# Nanobody variants against a bacterial SCP2 domain

The target is a bacterial SCP2 domain-containing protein, and the binder is a 126-residue nanobody (VHH).

Target sequence: MYENAKQVFEEKIATKIKTDPSKAKAIGALVVFHITGAQQGDWTLDCSKEPAILAEGGTEGAKVEVTMSEEDFVKLANGGLNPQMAFLGGKLKVKGDMGLAIKLGQILT

Starting nanobody: QVQLQESGGGLVQAGGSLRLSCAASGSSGSFYVMGWYRQAPGKEREFVAGIFIGGLILYADSVKGRFTISRDNAKNTVYLQMNSLKPEDTAVYYCAVIPRGRLRSRSSSVNDLMYWGQGTQVTVSS

Here is the predicted structure of the unmutated complex.
């Protein structure tokens, strides 16, 4: 079980893009995550590179930006929150290309 | 562009049933999601049920087993069968849709992606 957003990015997501690069390749674009809450911070997943590059910090020009509270983000990564329910319920906010955001769910879960 | 026409609301006693309908017009394409939200007095609008283009159906926990969402693709109409109604189901029910073409918008948030109906009142008396 992951305890914070940093673990989710550096362990779950980093492992996923390494072991199953086809998911990141299908996105093929720059993604920014805005994690809110006590440990707020931005993360960049650059799927336009091969291999995809994960970095702490935000960037300009992302095709999709995802905003979640840290609590909900961790819950999603641990299997306690359905991404589509989070989206429909407003816990997962998307700005930009929604079609790419749907594909991104396969990396986050 | 997309016009939503809801019908089927009304007053019903607890334990009763209602069937809501929402006809969507003004779009020639398919919808990524069609669904229902509700807003009770003094509360935030909440998700009730949705059906995605690929056939995935999701329900809020509070309505699972009592409500059934379905769709008639030929009529671009979504339905909500509401059984075993409780007073806490009292709310204005809104049809909401996301046309598939909106998925590519750079500036889209969830609230900006949805087209909303005008709402239909459901009142469940004890």
């Amino acid at each position: 079980m992951y305890e914070n957003a940093k673990q989710v990015f550096e362990e779950k997501i980093a492992t996923k893009i390494k072991t199953d690069p086809s998911k990141a390749k299908a996105i093929g674009a720059l993604v920014v995550f805005h994690i809110t809450g006590a440990q707020q911070g931005d993360w960049t997943l650059d799927c336009s590179k091969e291999p995809a590059i994960l970095a702490e910090g935000g960037t300009e020009g992302a095709k999709v930006e995802v905003t979640m509270s840290e609590e909900d983000f961790v819950k999603l990564a641990n299997g306690g929150l359905n991404p589509q329910m989070a989206f429909l319920g407003g816990k997962l906010k998307v700005k930009g290309d929604m079609g790419l955001a749907i594909k991104l769910g396969q990396i986050l879960t | 562009q997309v016009q939503l026409q809801e019908s089927g609301g009304g007053l019903v006693q607890a334990g009763g049933s209602l069937r809501l309908s929402c006809a969507a017009s003004g779009s020639s394409g398919s919808f990524y999601v069609m669904g229902w939200y509700r807003q009770a007095p003094g509360k935030e609008r909440e998700f009730v049920a949705g059906i995605f283009i690929g056939g995935l159906i999701l329900y809020a926990d509070s309505v699972k087993g009592r409500f059934t969402i379905s769709r008639d693709n030929a009529k671009n109409t979504v339905y909500l069968q509401m059984n075993s109604l409780k007073p806490e189901d009292t709310a204005v029910y809104y049809c909401a849709v996301i046309p598939r073409g909106r998925l590519r918008s750079r500036s889209s948030s969830v609230n900006d992606l949805m087209y909303w109906g005008q709402g239909t009142q459901v009142t469940v008396s004890s």

Residues are numbered sequentially along each chain, not by an antibody scheme. The site is a largely hydrophobic patch formed by the target's helical residues Q84, M85, F87, L88, M98 and I102, with a short strand and loops in between. At the start, the nanobody's framework and CDR2 cover Q84, M85 and L88, CDR1 reaches L88 and I102, and CDR3 meets F87 and M98.

All structures and binding outcomes here are computational predictions, not measurements. Each variant is made from, and compared with, the best design so far, called the working design. Swaps always refer to nanobody residues.

(1) V110N, in CDR3, is predicted to strengthen binding. Valine only lies against target F87, whereas asparagine keeps that contact, reaches K93 and hydrogen-bonds to the backbone of target L92 and V94. Nearby, nanobody S107 gains hydrogen bonding to target G96, while nanobody L103 gains contact with I102 and loses its backbone bond to M98. A small amide probably suits the exposed backbone of this strand edge. The variant becomes the working design.

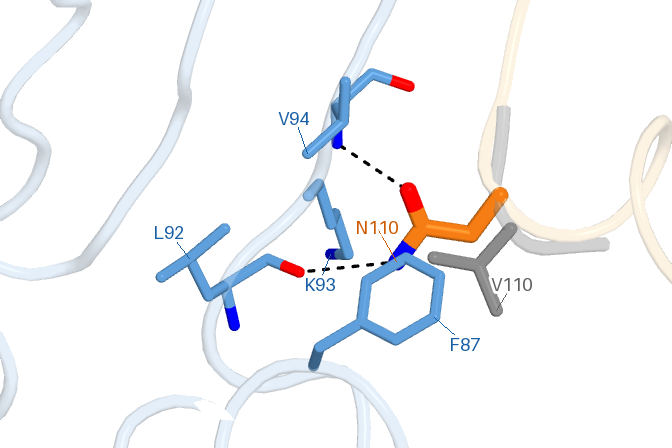
V110N beside target F87, L92, K93 and V94, with the old side chain gray, the new one orange and target residues blue. In every panel, a dashed line is a polar contact in that particular model; a bond that most other predictions lack is treated as absent in the text.

(2) F52W, in CDR2, is predicted to weaken binding greatly. Tryptophan meets target Q84 and L88 just as phenylalanine does, but nanobody L58 loses Q84 and S107 loses a hydrogen bond to G96. The larger ring may crowd its neighbours, and a new contact between nanobody M114 and target L88 does not compensate. F52 stays.

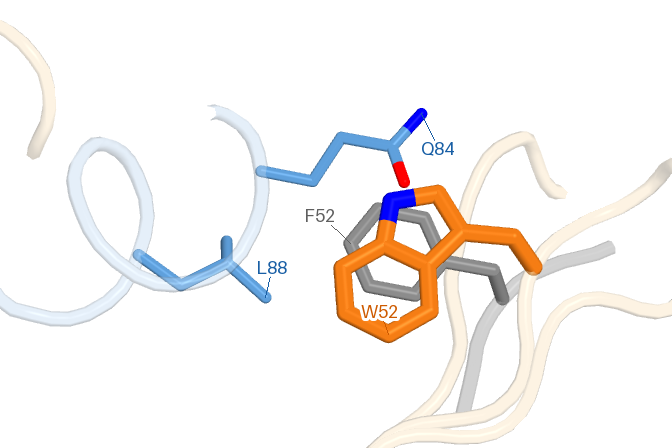
F52W with target Q84 and L88.

(3) With N111D, in CDR3, the nanobody is predicted to bind more tightly. Neither residue makes lasting contact with the target, so the contacts do not explain the gain. D111 joins N110 in the working design.

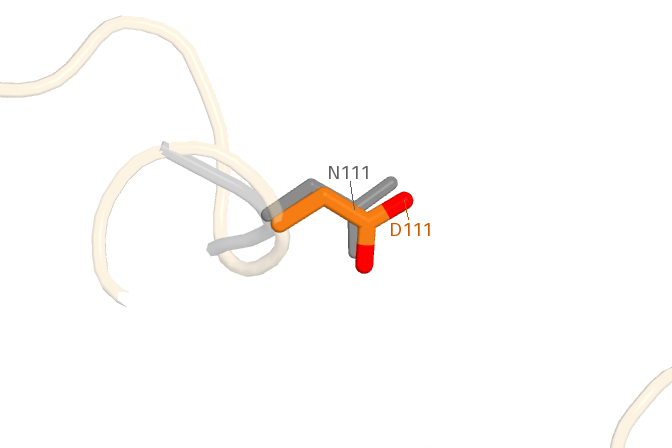
N111D, with no target residue near enough to draw.

(4) I98D, in CDR3, is predicted to make binding far weaker. Isoleucine rests against target F87, and with aspartate the complex cannot be modelled reliably. A short, negatively charged side chain is plausibly costly to bury beside that ring. The swap is discarded.

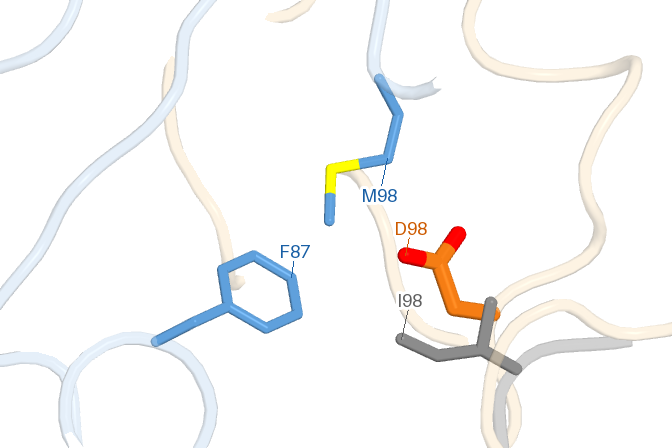
I98D with target F87 and M98.

(5) Y59W, in CDR2, leaves predicted binding essentially unchanged. Both rings only graze target M85, so the extra bulk seems to have nothing to engage. Y59 is retained.

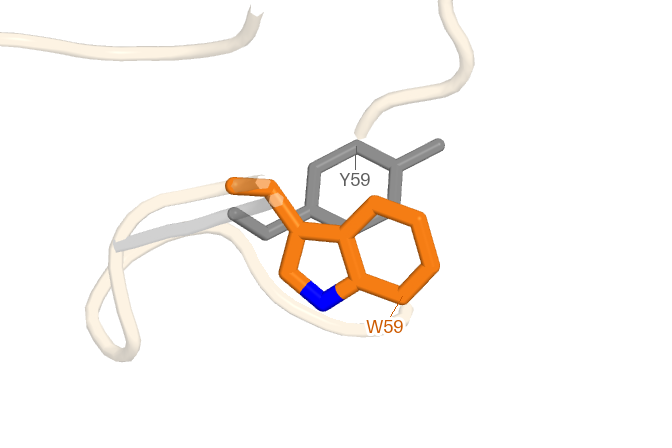
Y59W, with no target residue within drawing range.

(6) R100L, L113Y and M114F, all in CDR3, are together predicted to strengthen binding. Position 100 stays clear of the target. Y113 gives up leucine's contact with target F87 but keeps M98, adds V94 and hydrogen-bonds to the G96 backbone. F114 settles against F87, which methionine only brushes. The new rings may fill the hydrophobic patch better, though no single swap can be credited. All three enter the working design.

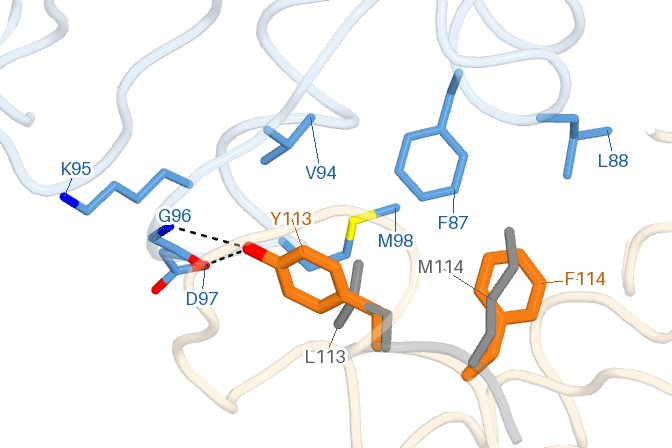
L113Y and M114F with target F87, L88 and V94 through M98.

(7) I98R, in CDR3, is predicted to bind about as tightly as the working design. Arginine keeps contact with target F87, adds M98 and hydrogen-bonds to the backbone of V94 and G96. The nanobody repositions, however: its Y32 and L58 gain contacts, while its L103 loses target M98, G99 and I102. These changes appear to cancel. Unlike aspartate, arginine is probably long enough to cover the ring and carry its charge to polar partners. I98 stays.

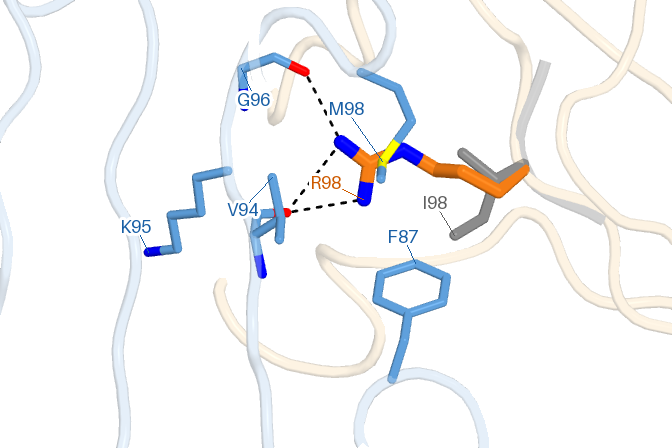
I98R with target F87, V94, K95, G96 and M98, the old binder laid onto the new pose.

(8) L58I in CDR2, with S107T and S109D in CDR3, is predicted to weaken binding. I58 keeps target Q84 and M85 and adds L88, T107 keeps the backbone bond to G96, and D109 remains marginal to V94. Nanobody R106 loses contact with target G96, but the contacts do not reveal which swap is responsible. None is kept.

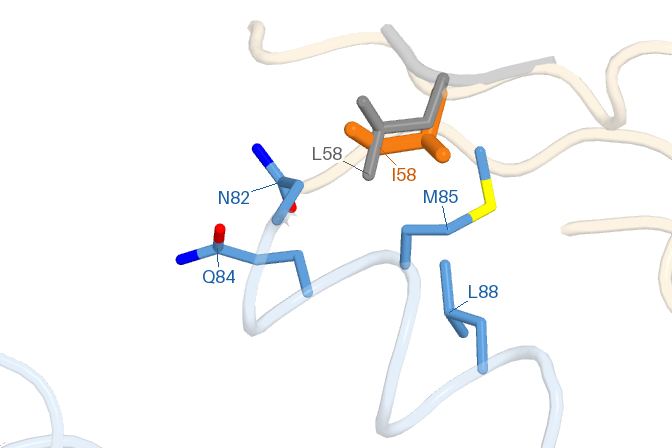
L58I with target N82, Q84, M85 and L88.

(9) Under S105P, in CDR3, the nanobody is predicted to bind much more weakly. Serine only skims target G96, D97 and M98, and proline skims G96 alone. The losses lie around it: nanobody L103 leaves target I102, R106 leaves G96, and S107 loses its backbone bond to G96. Although Y113 gains target F87, proline's rigid backbone probably distorts the loop. S105 stays.

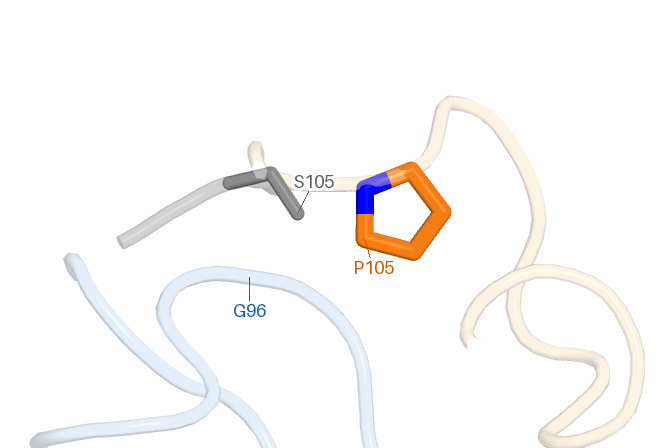
S105P with target G96, the old binder superposed on the new pose.

(10) Y59L, in CDR2, makes no appreciable difference to predicted binding. Leucine, like tyrosine and tryptophan, hardly reaches target M85, which suggests a peripheral position. The working design stands.

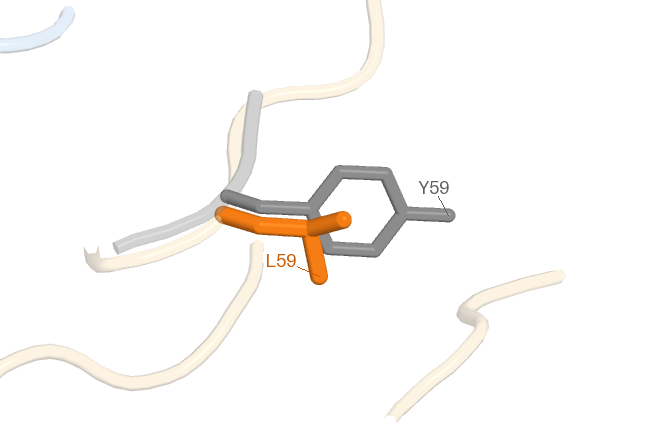
Y59L, with no target residue close enough to show.

(11) S109T, in CDR3, is predicted to be neutral for binding. Both side chains sit at the fringe of target V94, and the added methyl group finds no new partner. The swap is not adopted.

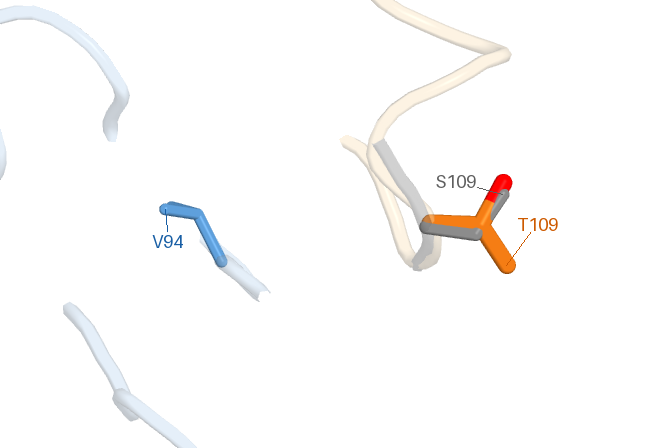
S109T with target V94.

(12) With Y32M in CDR1 and L103W and S108F in CDR3, the nanobody is predicted to bind more weakly. M32 keeps target I102. F108 spreads over target H34, E65 through T67 and K93 through K95, far beyond serine's reach. W103 keeps M98 but loses I102, and its backbone bond moves from G99 to M98. The nanobody sits differently, and its R106 and S107 lose G96 while N110 loses a hydrogen bond to the F87 backbone. The added surface apparently fails to offset this rearrangement, and the set is dropped.

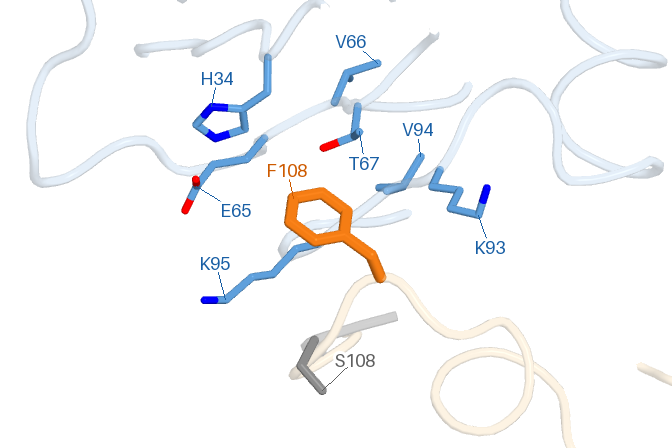
S108F with target H34, E65 through T67 and K93 through K95, the old binder laid onto the new pose.

(13) Y113F, in CDR3, is predicted to leave binding about the same. Phenylalanine keeps target V94 and M98 but cannot make the hydroxyl's bond to G96, while nanobody R106 gains a hydrogen bond to the target K63 backbone. The hydroxyl seems dispensable, though Y113 is retained.

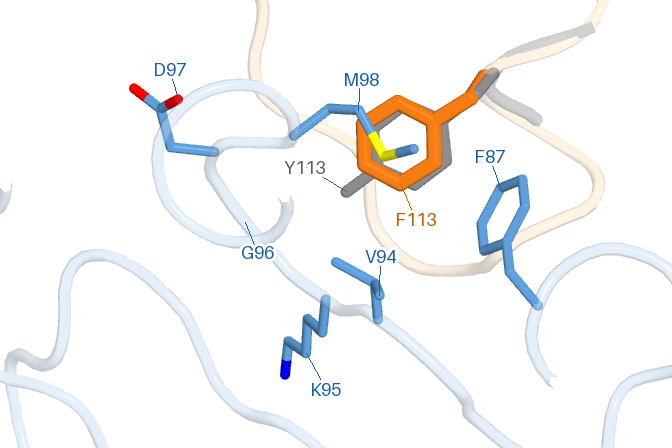
Y113F with target F87 and V94 through M98.

(14) F52H and L58H in CDR2, combined with L103I in CDR3, are predicted to weaken binding severely. The original residues cover target Q84, M85, L88, M98 and I102, and the variant yields no trustworthy bound arrangement. Polar histidines may suit the hydrophobic helix poorly, but their effect cannot be separated from that of L103I. All three are discarded.

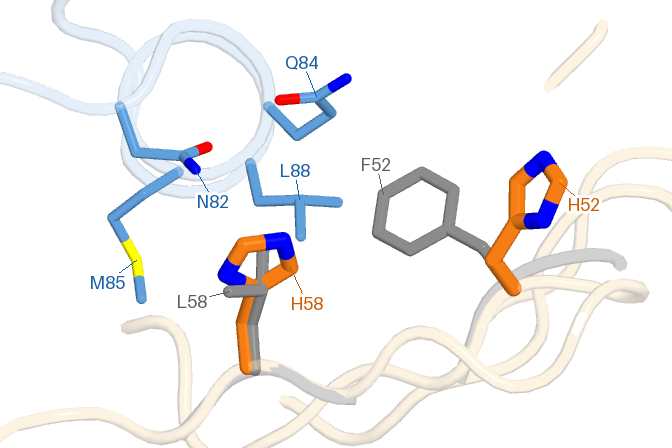
L58H and F52H with target N82, Q84, M85 and L88, the variant laid onto the earlier design's pose.

(15) L103W alone, in CDR3, is predicted to bind far more weakly. Leucine lies against target M98 and I102 and bonds through its backbone to G99, whereas tryptophan is left with a backbone bond to M98. As in variant 12, nanobody R106 and S107 lose target G96 while S105 bonds to it instead, suggesting that the bulky ring displaces the loop. The milder loss there hints that the accompanying swaps partly compensate. L103 stays.

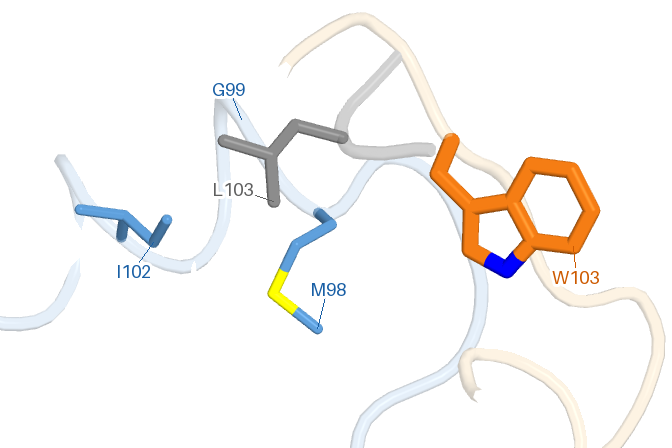
L103W with target M98, G99 and I102.

(16) S107H, S109L and F114V, all in CDR3, are predicted to weaken binding sharply. Position 107 loses its backbone bond to target G96, 109 its faint contact with V94, and 114 its contact with F87. The nanobody moves, and its N110 also leaves F87 while R106 leaves G96. Uncovering F87 may contribute, although the swaps are not separated. None is carried forward.

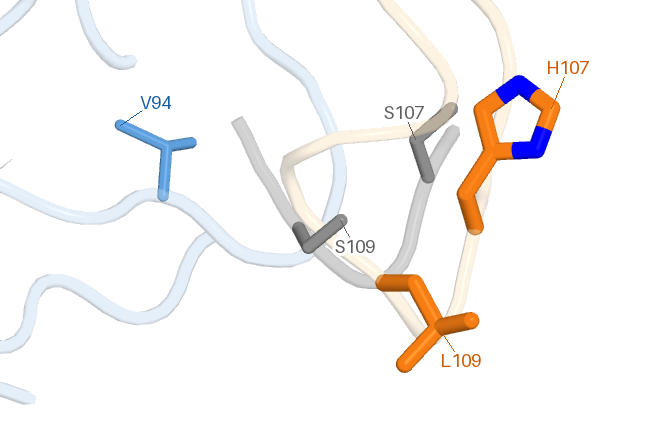
S107H and S109L with target V94.

(17) S105R, R106G and Y113L, all in CDR3, leave predicted binding roughly level. R105 only brushes target G96. G106 gives up most of arginine's contact with G96, but also removes a positive charge close to target K63. L113 keeps M98 and trades V94 and the G96 bond for F87. Relief of repulsion may balance the losses. The working design is unchanged.

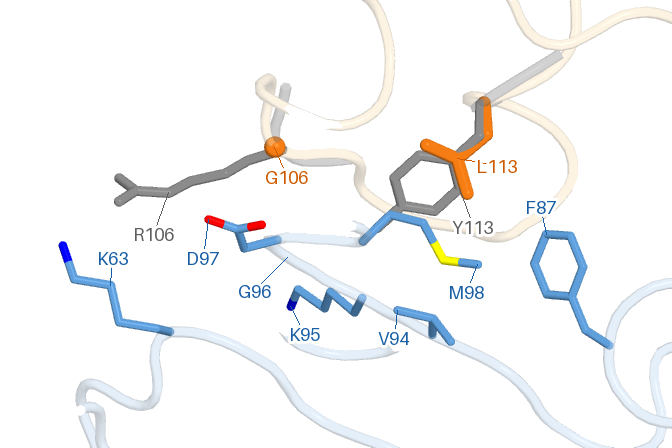
Y113L and R106G with target K63, F87 and V94 through M98.

(18) For Y113M, in CDR3, predicted binding is comparable to that of the working design. Methionine loses target V94 and the G96 bond but still lies against M98, as leucine and phenylalanine do. Hydrophobic cover of M98 therefore seems to be this position's main role. Y113 stays.

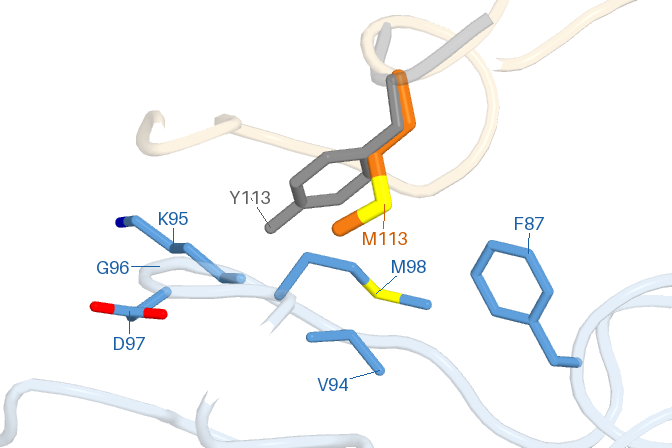
Y113M with target F87 and V94 through M98.

(19) Y32L in CDR1, with S107H and Y113S in CDR3, is predicted to weaken binding. L32 keeps target I102, and H107 here keeps the backbone bond to G96. S113 loses V94 and G96 and scarcely reaches M98. Lost cover of M98 is a plausible cause, but the other swaps may contribute. The set is dropped.

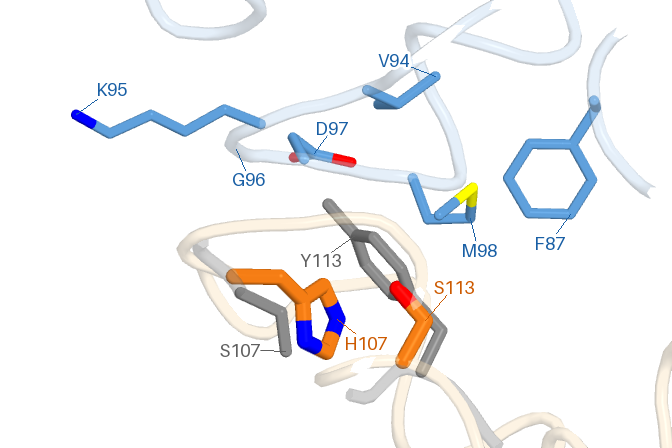
Y113S and S107H with target F87 and V94 through M98.

The best design overall is variant 6, which carries R100L, V110N, N111D, L113Y and M114F. It is predicted to bind much more tightly than the starting nanobody, with a confidently modelled interface.

Final nanobody: QVQLQESGGGLVQAGGSLRLSCAASGSSGSFYVMGWYRQAPGKEREFVAGIFIGGLILYADSVKGRFTISRDNAKNTVYLQMNSLKPEDTAVYYCAVIPLGRLRSRSSSNDDYFYWGQGTQVTVSS

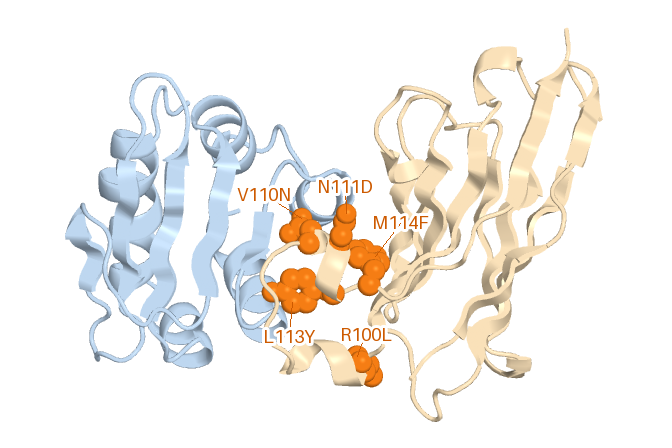
The final complex, with the target pale blue, the binder pale orange and side chains that differ from the start as orange spheres.

Against this target, the predictions favor well-fitted hydrophobic side chains over the helices and hydrogen bonds along the exposed backbone between them. Nanobody F47, F52, L56 and L58 cover target Q84, M85 and L88, with Y37 bonding to the L88 backbone. Nanobody I98 and F114 cover target F87, while L103 and Y32 meet I102. Position 110 is best served here by asparagine, which bonds to the backbone of target F87, L92 and V94, and the backbones of nanobody L103 and S107 pair with target G99 and G96. Position 113 appears to need a sizeable hydrophobic side chain against target M98, though not necessarily a ring. Aspartate is favored at 111 for reasons the contacts leave open, and 59 and 109 tolerate the swaps tried singly.

The predictions argue against tryptophan at nanobody positions 52 and 103, aspartate at 98 and proline at 105. Histidines at 52 and 58, replacements for S107 and small residues at 113 or 114 are suspect, but appear only in combinations. Added contacts are not in themselves favored, especially when they come with a displaced CDR3.